# Side-chain replacements in a minibinder against an XRE-family helix-turn-helix domain

The target was the XRE-family HTH domain of a DNA-binding transcriptional regulator from Tissierellia.

Target sequence: MEKIKLGQTIKKYRIKKGITIRELSQTTSISTGFIGDIEANRSRPSYENLVKLVQALDIPIEDIFTTNK

Starting binder sequence: SPYDYQAFRDKEKGLKFLAIVKEDGTVEILAPSKSGKKAVAYNSNQAAKEFLKENGYKNPDAALRRIARIYLDAVKNKAEDVELEIDDQ

Modelled complex:
Amino acid sequence: MEKIKLGQTIKKYRIKKGITIRELSQTTSISTGFIGDIEANRSRPSYENLVKLVQALDIPIEDIFTTNK
Amino acid sequence: SPYDYQAFRDKEKGLKFLAIVKEDGTVEILAPSKSGKKAVAYNSNQAAKEFLKENGYKNPDAALRRIARIYLDAVKNKAEDVELEIDDQ
Repeated sequence: MEKIKLGQTIKKYRIKKGITIRELSQTTSISTGFIGDIEANRSRPSYENLVKLVQALDIPIEDIFTTNK
Repeated sequence: SPYDYQAFRDKEKGLKFLAIVKEDGTVEILAPSKSGKKAVAYNSNQAAKEFLKENGYKNPDAALRRIARIYLDAVKNKAEDVELEIDDQ
């Protein structure tokens, strides 16, 4: 009974879309290092960066509801 | 962070969205599109009111103020992983 963390959800959808961290960085203007930190759950994105990631990766909002912050 | 987003649900309308109240009082909303396939961002009080009006809220101004009040109470109480309820009053 494990909850999926936000970074894992973001990484899942990035891999599903078939793009690299560098490509996602170019689309969102979030640095590659920070994206790596977010995906590893070392850093939590601001709301603004979360919106950019959700829209760039086509993450269904309901999947954001089911992740830990 | 005192400005974390919160999940909202209107059970009667079947509507779920994320909202944040910024330090300057702006309410921003991230919600599914009509098809549910995309996330649409509403980045001003006026845009948030348009979202509410499009989703059947008869008094979007009052609904926006309720969202802000419910959000701030939830942040003050450090509510986590809880869907905040709102209705069309």

Every structure and every change in binding described here was computed by a predictive model, and none was measured.

Design 1. The replacement L30V, in the binder's third strand, sharply decreased predicted affinity. In the starting sequence, L30 lay against target Y47, V51 and I61, and its backbone formed a hydrogen bond to Y47. With valine, the complex could not be modelled reliably. Valine is shorter and branches closer to the backbone, so it may have been unable to span this nonpolar patch.

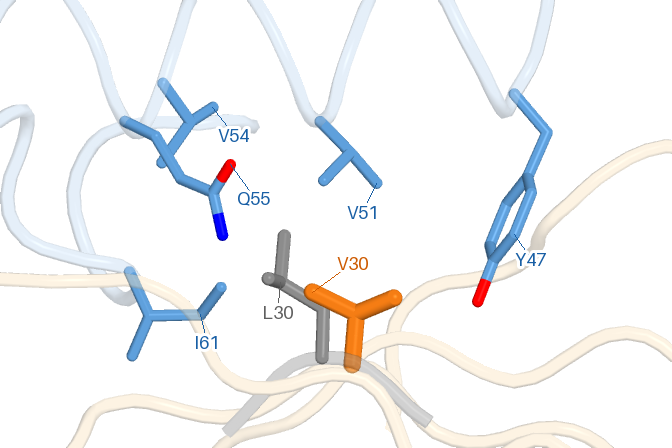
The L30V site, with the old side chain in gray, the new one in orange and target Y47, V51, V54, Q55 and I61 in blue. In every panel, a dashed line is a polar contact in that particular model; the text follows the consensus of the predictions, so the two can differ.

Design 2. L18Y, in the second strand, decreased predicted affinity. The leucine had rested on target F65, whereas the tyrosine variant had no dependable binding orientation. A larger, rigid ring with a polar tip probably fitted this hydrophobic contact less well.

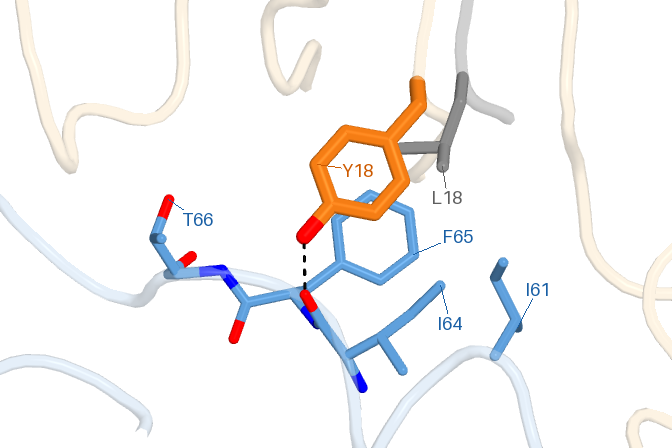
L18Y beside target I61, I64, F65 and T66.

Design 3. The double replacement D4Y/L30W caused a large decrease in predicted affinity. It removed the salt bridge from binder loop residue D4 to target R44 and put a bulky indole where leucine had met target Y47, V51 and I61. No reliable complex emerged, and this design alone could not separate the two effects.

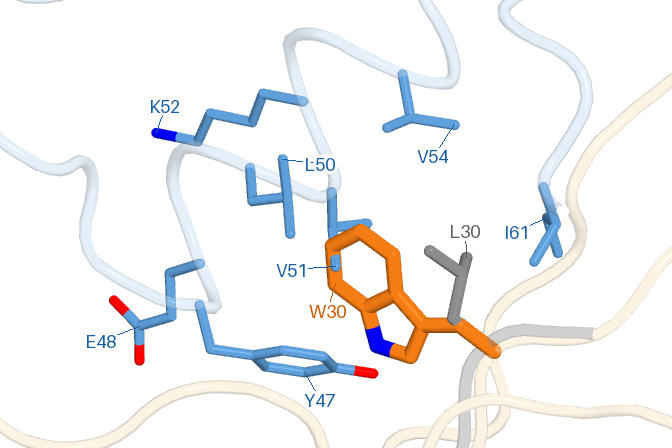
L30W laid onto the parent's pose, among target residues including Y47, L50, V51 and I61.

Design 4. Y5F, in the N-terminal loop, greatly increased predicted affinity. Tyrosine had touched target Y47, L50 and K69; phenylalanine kept the first two. The binder shifted, bringing its Y3 against target L6 and its D4 against target S46, with a hydrogen bond from D4 to the backbone of target Y47. Removing the hydroxyl may have let the ring settle into nonpolar surroundings without burying a polar group. This design became the parent sequence.

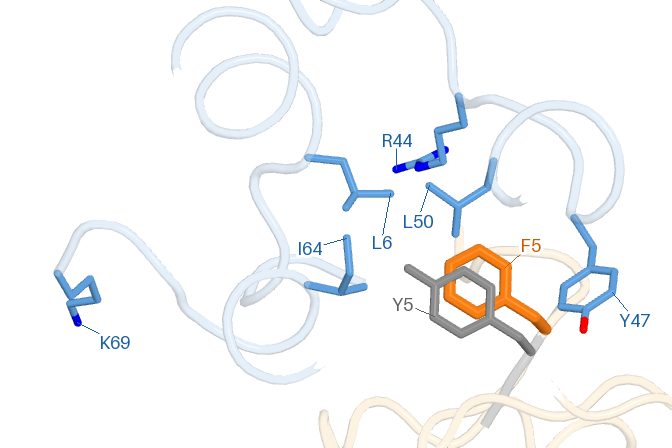
Y5F with target L6, R44, Y47, L50, I64 and K69.

Design 5. With K37Y, in a binder loop, predicted affinity fell steeply. The lysine had only grazed target D58, yet the variant could not be placed on the target with confidence. A lost long-range attraction or an altered loop shape was possible, but so slight a contact did not explain the result.

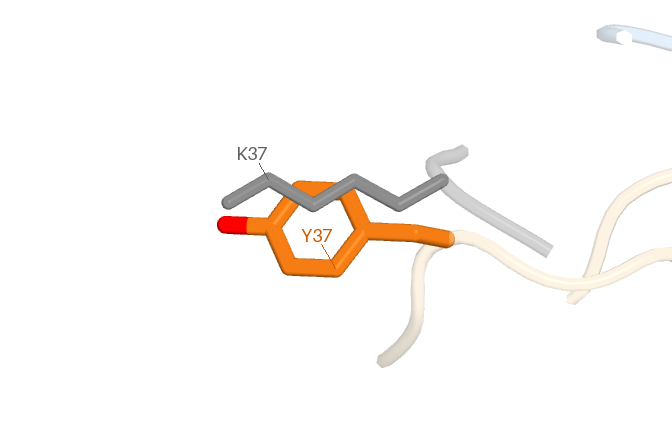
K37Y, with no target residue near enough to be drawn.

Design 6. A39E/E83L left predicted affinity essentially unchanged. In the fourth strand, A39 had touched target I61 and hydrogen-bonded through its backbone to target Q55, and glutamate kept both partners. In the C-terminal loop, L83 exchanged the contact of E83 with target F65 for a main-chain hydrogen bond to target E2. The binder also moved, its F5 gaining contacts while its Y3 and D4 lost some. Gains and losses may have cancelled, and neither replacement was retained.

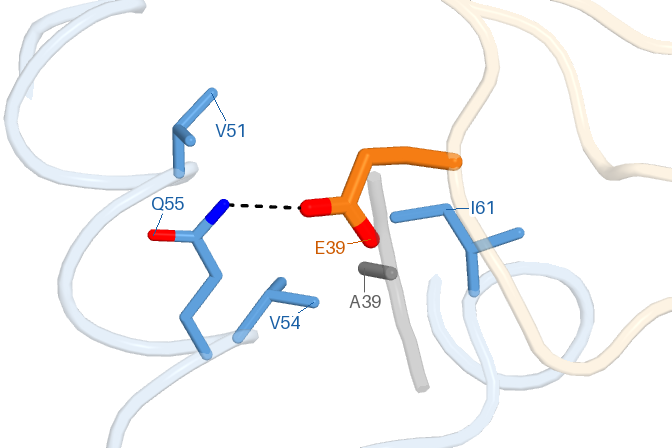
A39E near target V51, V54, Q55 and I61.

Design 7. Predicted affinity decreased with I20S, in the second strand. Both side chains touched target Y47, but the small, polar serine offered the ring less nonpolar surface, a likely cause of the decline. Elsewhere, binder Y3 lost target L6 and R44, while binder F5 picked up R44.

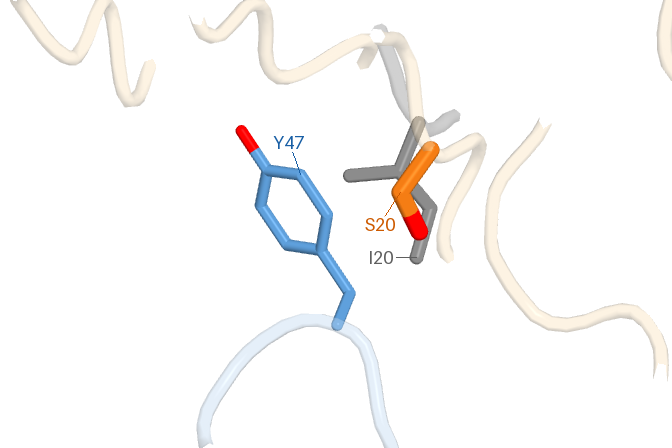
I20S next to target Y47.

Design 8. S1D, at the binder's N terminus, produced a large drop in predicted affinity. The backbone of S1 had formed a hydrogen bond to target R44, a residue that aspartate scarcely reached. Placing a negative charge near the arginine thus yielded no salt bridge, and the loss of the existing bond may have contributed to the drop.

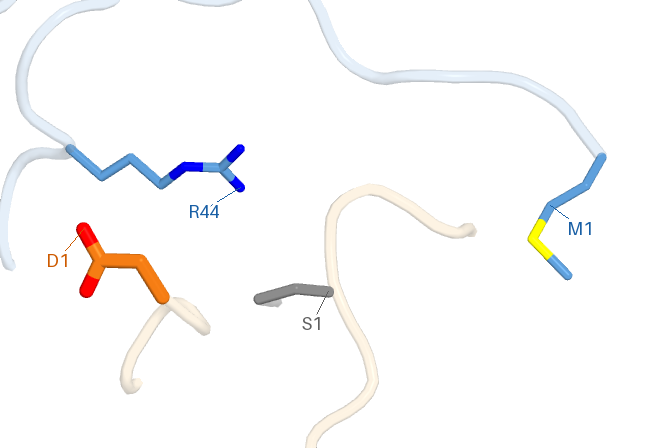
S1D with target M1 and R44.

Design 9. L30W, this time alone, strongly decreased predicted affinity. In the parent sequence, leucine nestled among target Y47, V51, V54 and I61; with tryptophan, no trustworthy arrangement was found. Since the smaller valine had also fared badly, the site appeared to select for size and shape as well as hydrophobicity.

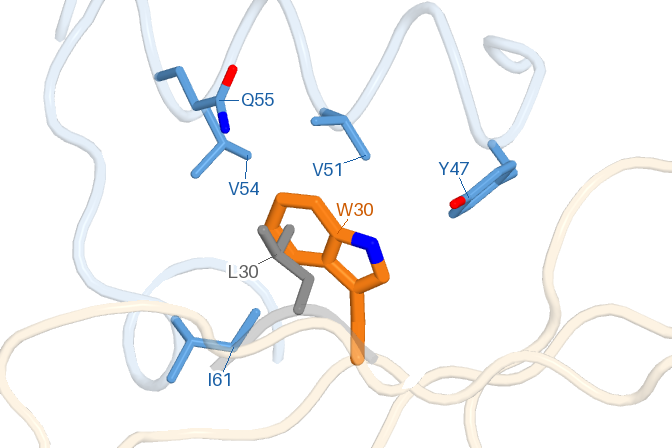
L30W facing target Y47, V51, V54, Q55 and I61.

Design 10. D4S lowered predicted affinity by a wide margin. The aspartate had lain against target S46 and Y47 and hydrogen-bonded to the Y47 backbone, whereas serine merely brushed target R44. Contacts with target L6 and R44 also passed from binder Y3 to F5. Target Y47 sits at the start of a helix, where exposed backbone amides attract a carboxylate, and the short, neutral serine probably could not fill that role.

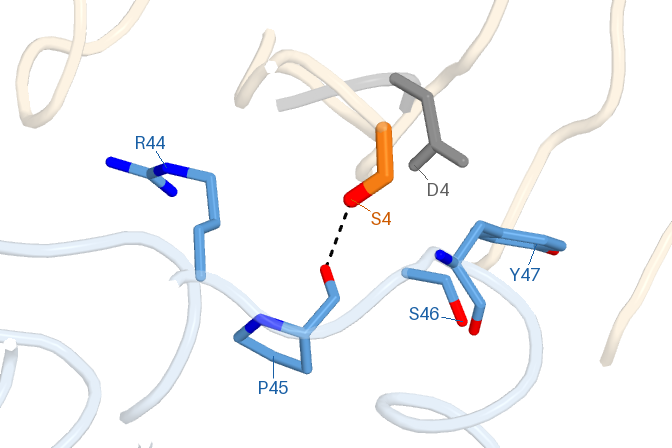
D4S alongside target R44, P45, S46 and Y47.

Design 11. E83V, in the C-terminal loop, increased predicted affinity. Glutamate had contacted only target F65. Valine kept that contact, added packing against target E2 and K3, and formed a main-chain hydrogen bond with E2. Binder F5 gained target R44 and S46, while binder Y3 lost target L6. Leucine had made the same hydrogen bond in design 6 without the packing, which suggested that the compact valine suited both backbone pairing and side-chain contact. Y5F/E83V became the parent sequence.

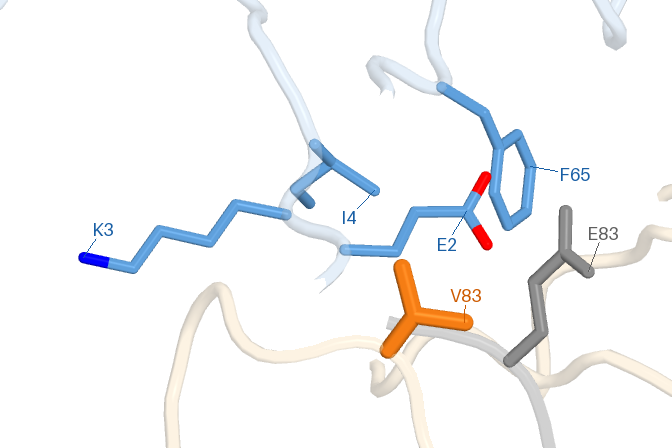
E83V with target E2, K3, I4 and F65.

Design 12. P32V, in the third strand, brought a large decrease in predicted affinity. Valine touched target I61 as proline had, but the backbone hydrogen bonds from binder L30 to target Y47 and from binder A39 to target Q55 disappeared, as did the contact of binder E80 with target R44. The cost seemed to lie in how the surrounding sheet met the target.

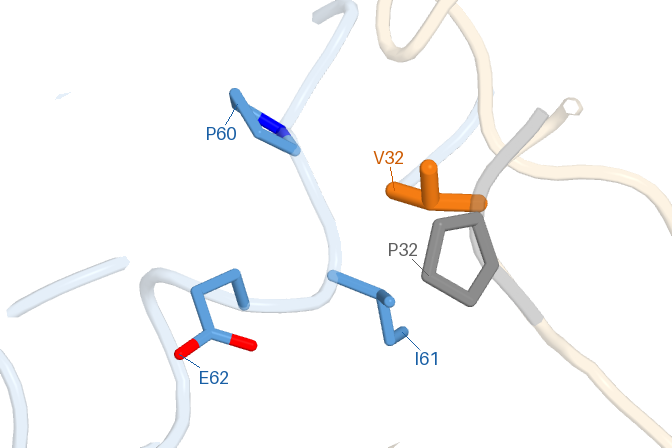
P32V beside target P60, I61 and E62.

Design 13. P32I also decreased predicted affinity sharply. Isoleucine reached target P60 as well as I61, yet binder L30 again lost its hydrogen bond to target Y47, and binder E80 its contact with target R44. Valine and isoleucine both branch at the β-carbon, so bulk close to the backbone may have disturbed the fit.

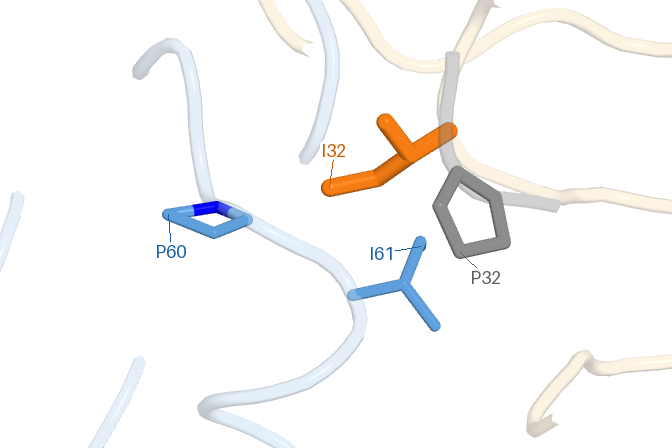
P32I beside target P60 and I61.

Design 14. L18W led to a steep fall in predicted affinity. In this parent sequence, the leucine touched both target L50 and F65, while the tryptophan variant had no well-defined position on the target. Together with L18Y, this suggested a space that accommodated an aliphatic side chain better than a large aromatic one.

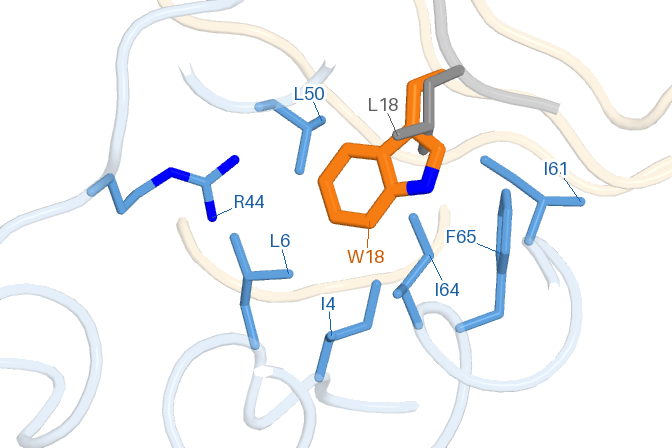
L18W among target residues including L6, L50, I61, I64 and F65.

Design 15. A41S, in the fourth strand, made no appreciable difference to predicted affinity. Alanine had been in marginal contact with target Q55, and serine only skimmed target Y47 and Q55. The added hydroxyl apparently neither found a strong partner nor got in the way. The parent sequence was kept.

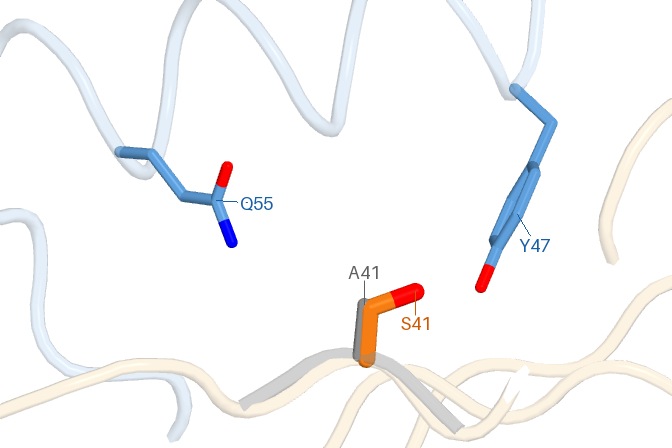
A41S near target Y47 and Q55.

Design 16. With V82P, in the C-terminal loop, predicted affinity decreased greatly. Valine had leaned on target M1, but proline held no consistent contact. The binder shifted: its F5 lost a hydrogen bond to target R44 and contact with S46, and its R9 no longer packed against target E2. New interactions of binder L18 with target I64 and binder K22 with target E48 did not compensate. Proline's constrained backbone probably distorted the segment running beside the target's N terminus.

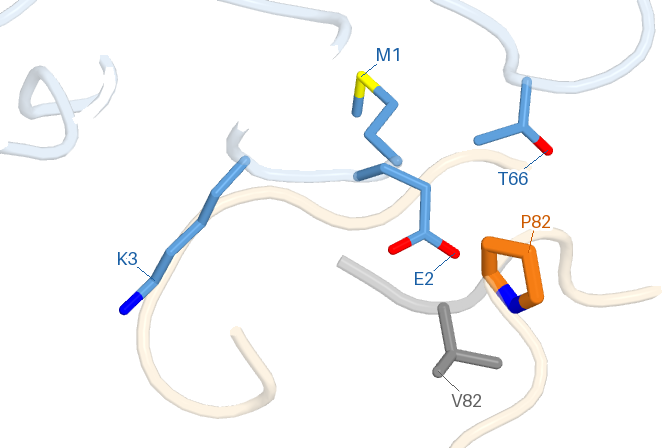
V82P with target M1, E2, K3 and T66.

Design 17. A31V, in the third strand, strongly reduced predicted affinity. Alanine had only just reached target I61, and valine made no lasting contact. The surroundings rearranged, with binder L18 losing target L50, binder L30 losing target I61, and binder A39 losing its hydrogen bond to target Q55, although binder K16, L30 and P32 found new partners. The added bulk may have acted indirectly, through the binder's own packing.

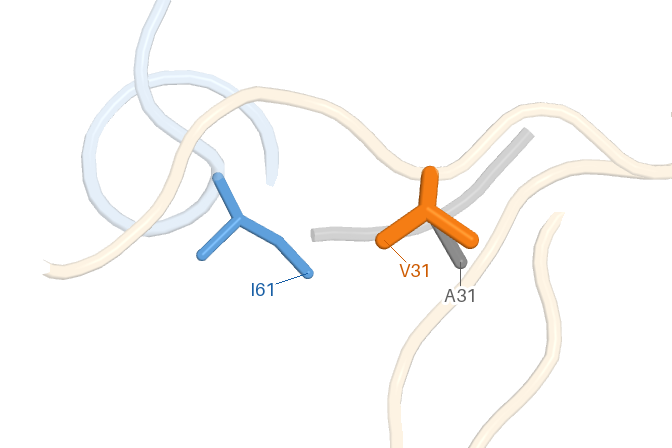
A31V and target I61.

Design 18. E28W/P32M, both in the third strand, increased predicted affinity. Where glutamate had touched only target Y47, tryptophan covered Y47 and E48, also removing a negative charge near that acidic residue. Methionine kept proline's contact with target I61 and added P60. Binder F5, L30 and A41 gained target P45, L50 and V51, respectively. An unbranched methionine may have fitted where valine and isoleucine had not, or the tryptophan may have outweighed a cost at position 32; neither was tested alone. Both entered the parent sequence.

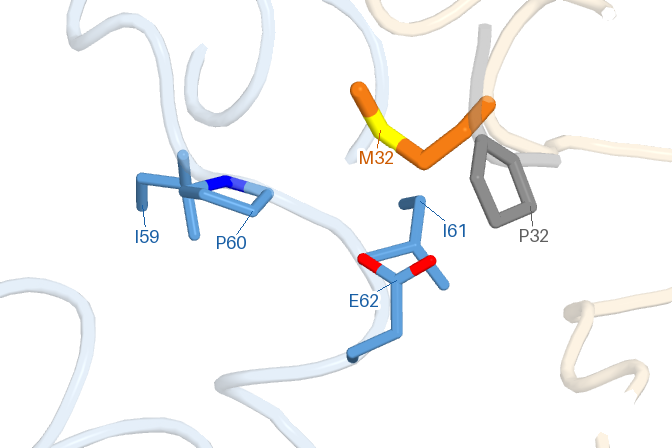
P32M with target I59, P60, I61 and E62.

Design 19. D81E, in the C-terminal loop, decreased predicted affinity. Glutamate preserved the packing and main-chain hydrogen bond with target I4 but lost the aspartate's salt bridge to target R44. As the charge was the same, the extra methylene presumably carried the carboxylate out of position.

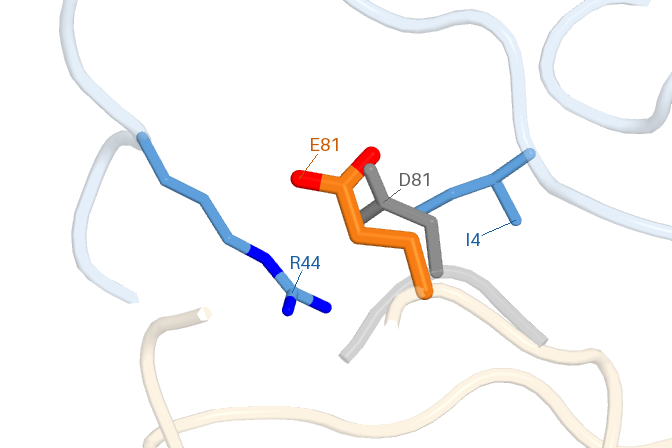
D81E with target I4 and R44.

The best sequence overall was design 18, which carried Y5F/E28W/P32M/E83V. It had a confidently modelled interface and much higher predicted affinity than the starting binder.

Final binder sequence: SPYDFQAFRDKEKGLKFLAIVKEDGTVWILAMSKSGKKAVAYNSNQAAKEFLKENGYKNPDAALRRIARIYLDAVKNKAEDVVLEIDDQ

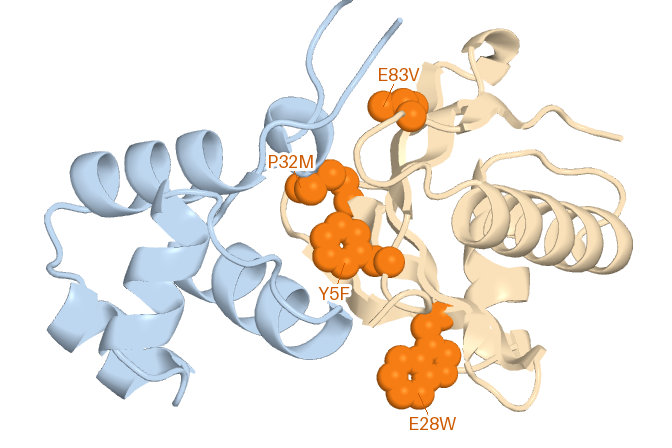
The whole final complex, with the target in pale blue, the binder in pale orange and the side chains that differ from the start as orange spheres.

The predictions favored a binder that covered the target's Y47, L50, V51, I61 and F65 with closely fitted nonpolar side chains. On the binder, this meant phenylalanine rather than tyrosine at position 5, leucine at 18 and 30, and isoleucine rather than serine at 20. Tryptophan at 28 and methionine at 32 were favored as a pair.

Around this core, the predictions favored precisely placed polar groups: aspartate at binder position 4 for the backbone of target Y47, and aspartate at 81 for target R44. Binder residues 81 to 83 paired with the backbone of the target's N-terminal segment and did best with valine at 82 and 83.

The binder changes to avoid, by the same predictions, were large aromatics at 18 or 30, a shortened side chain at 30, β-branched residues at 31 or 32, proline at 82, serine at 4 and a longer acid at 81. S1 and K37 were also better left in place than exchanged for aspartate and tyrosine, despite their sparse contacts with the target.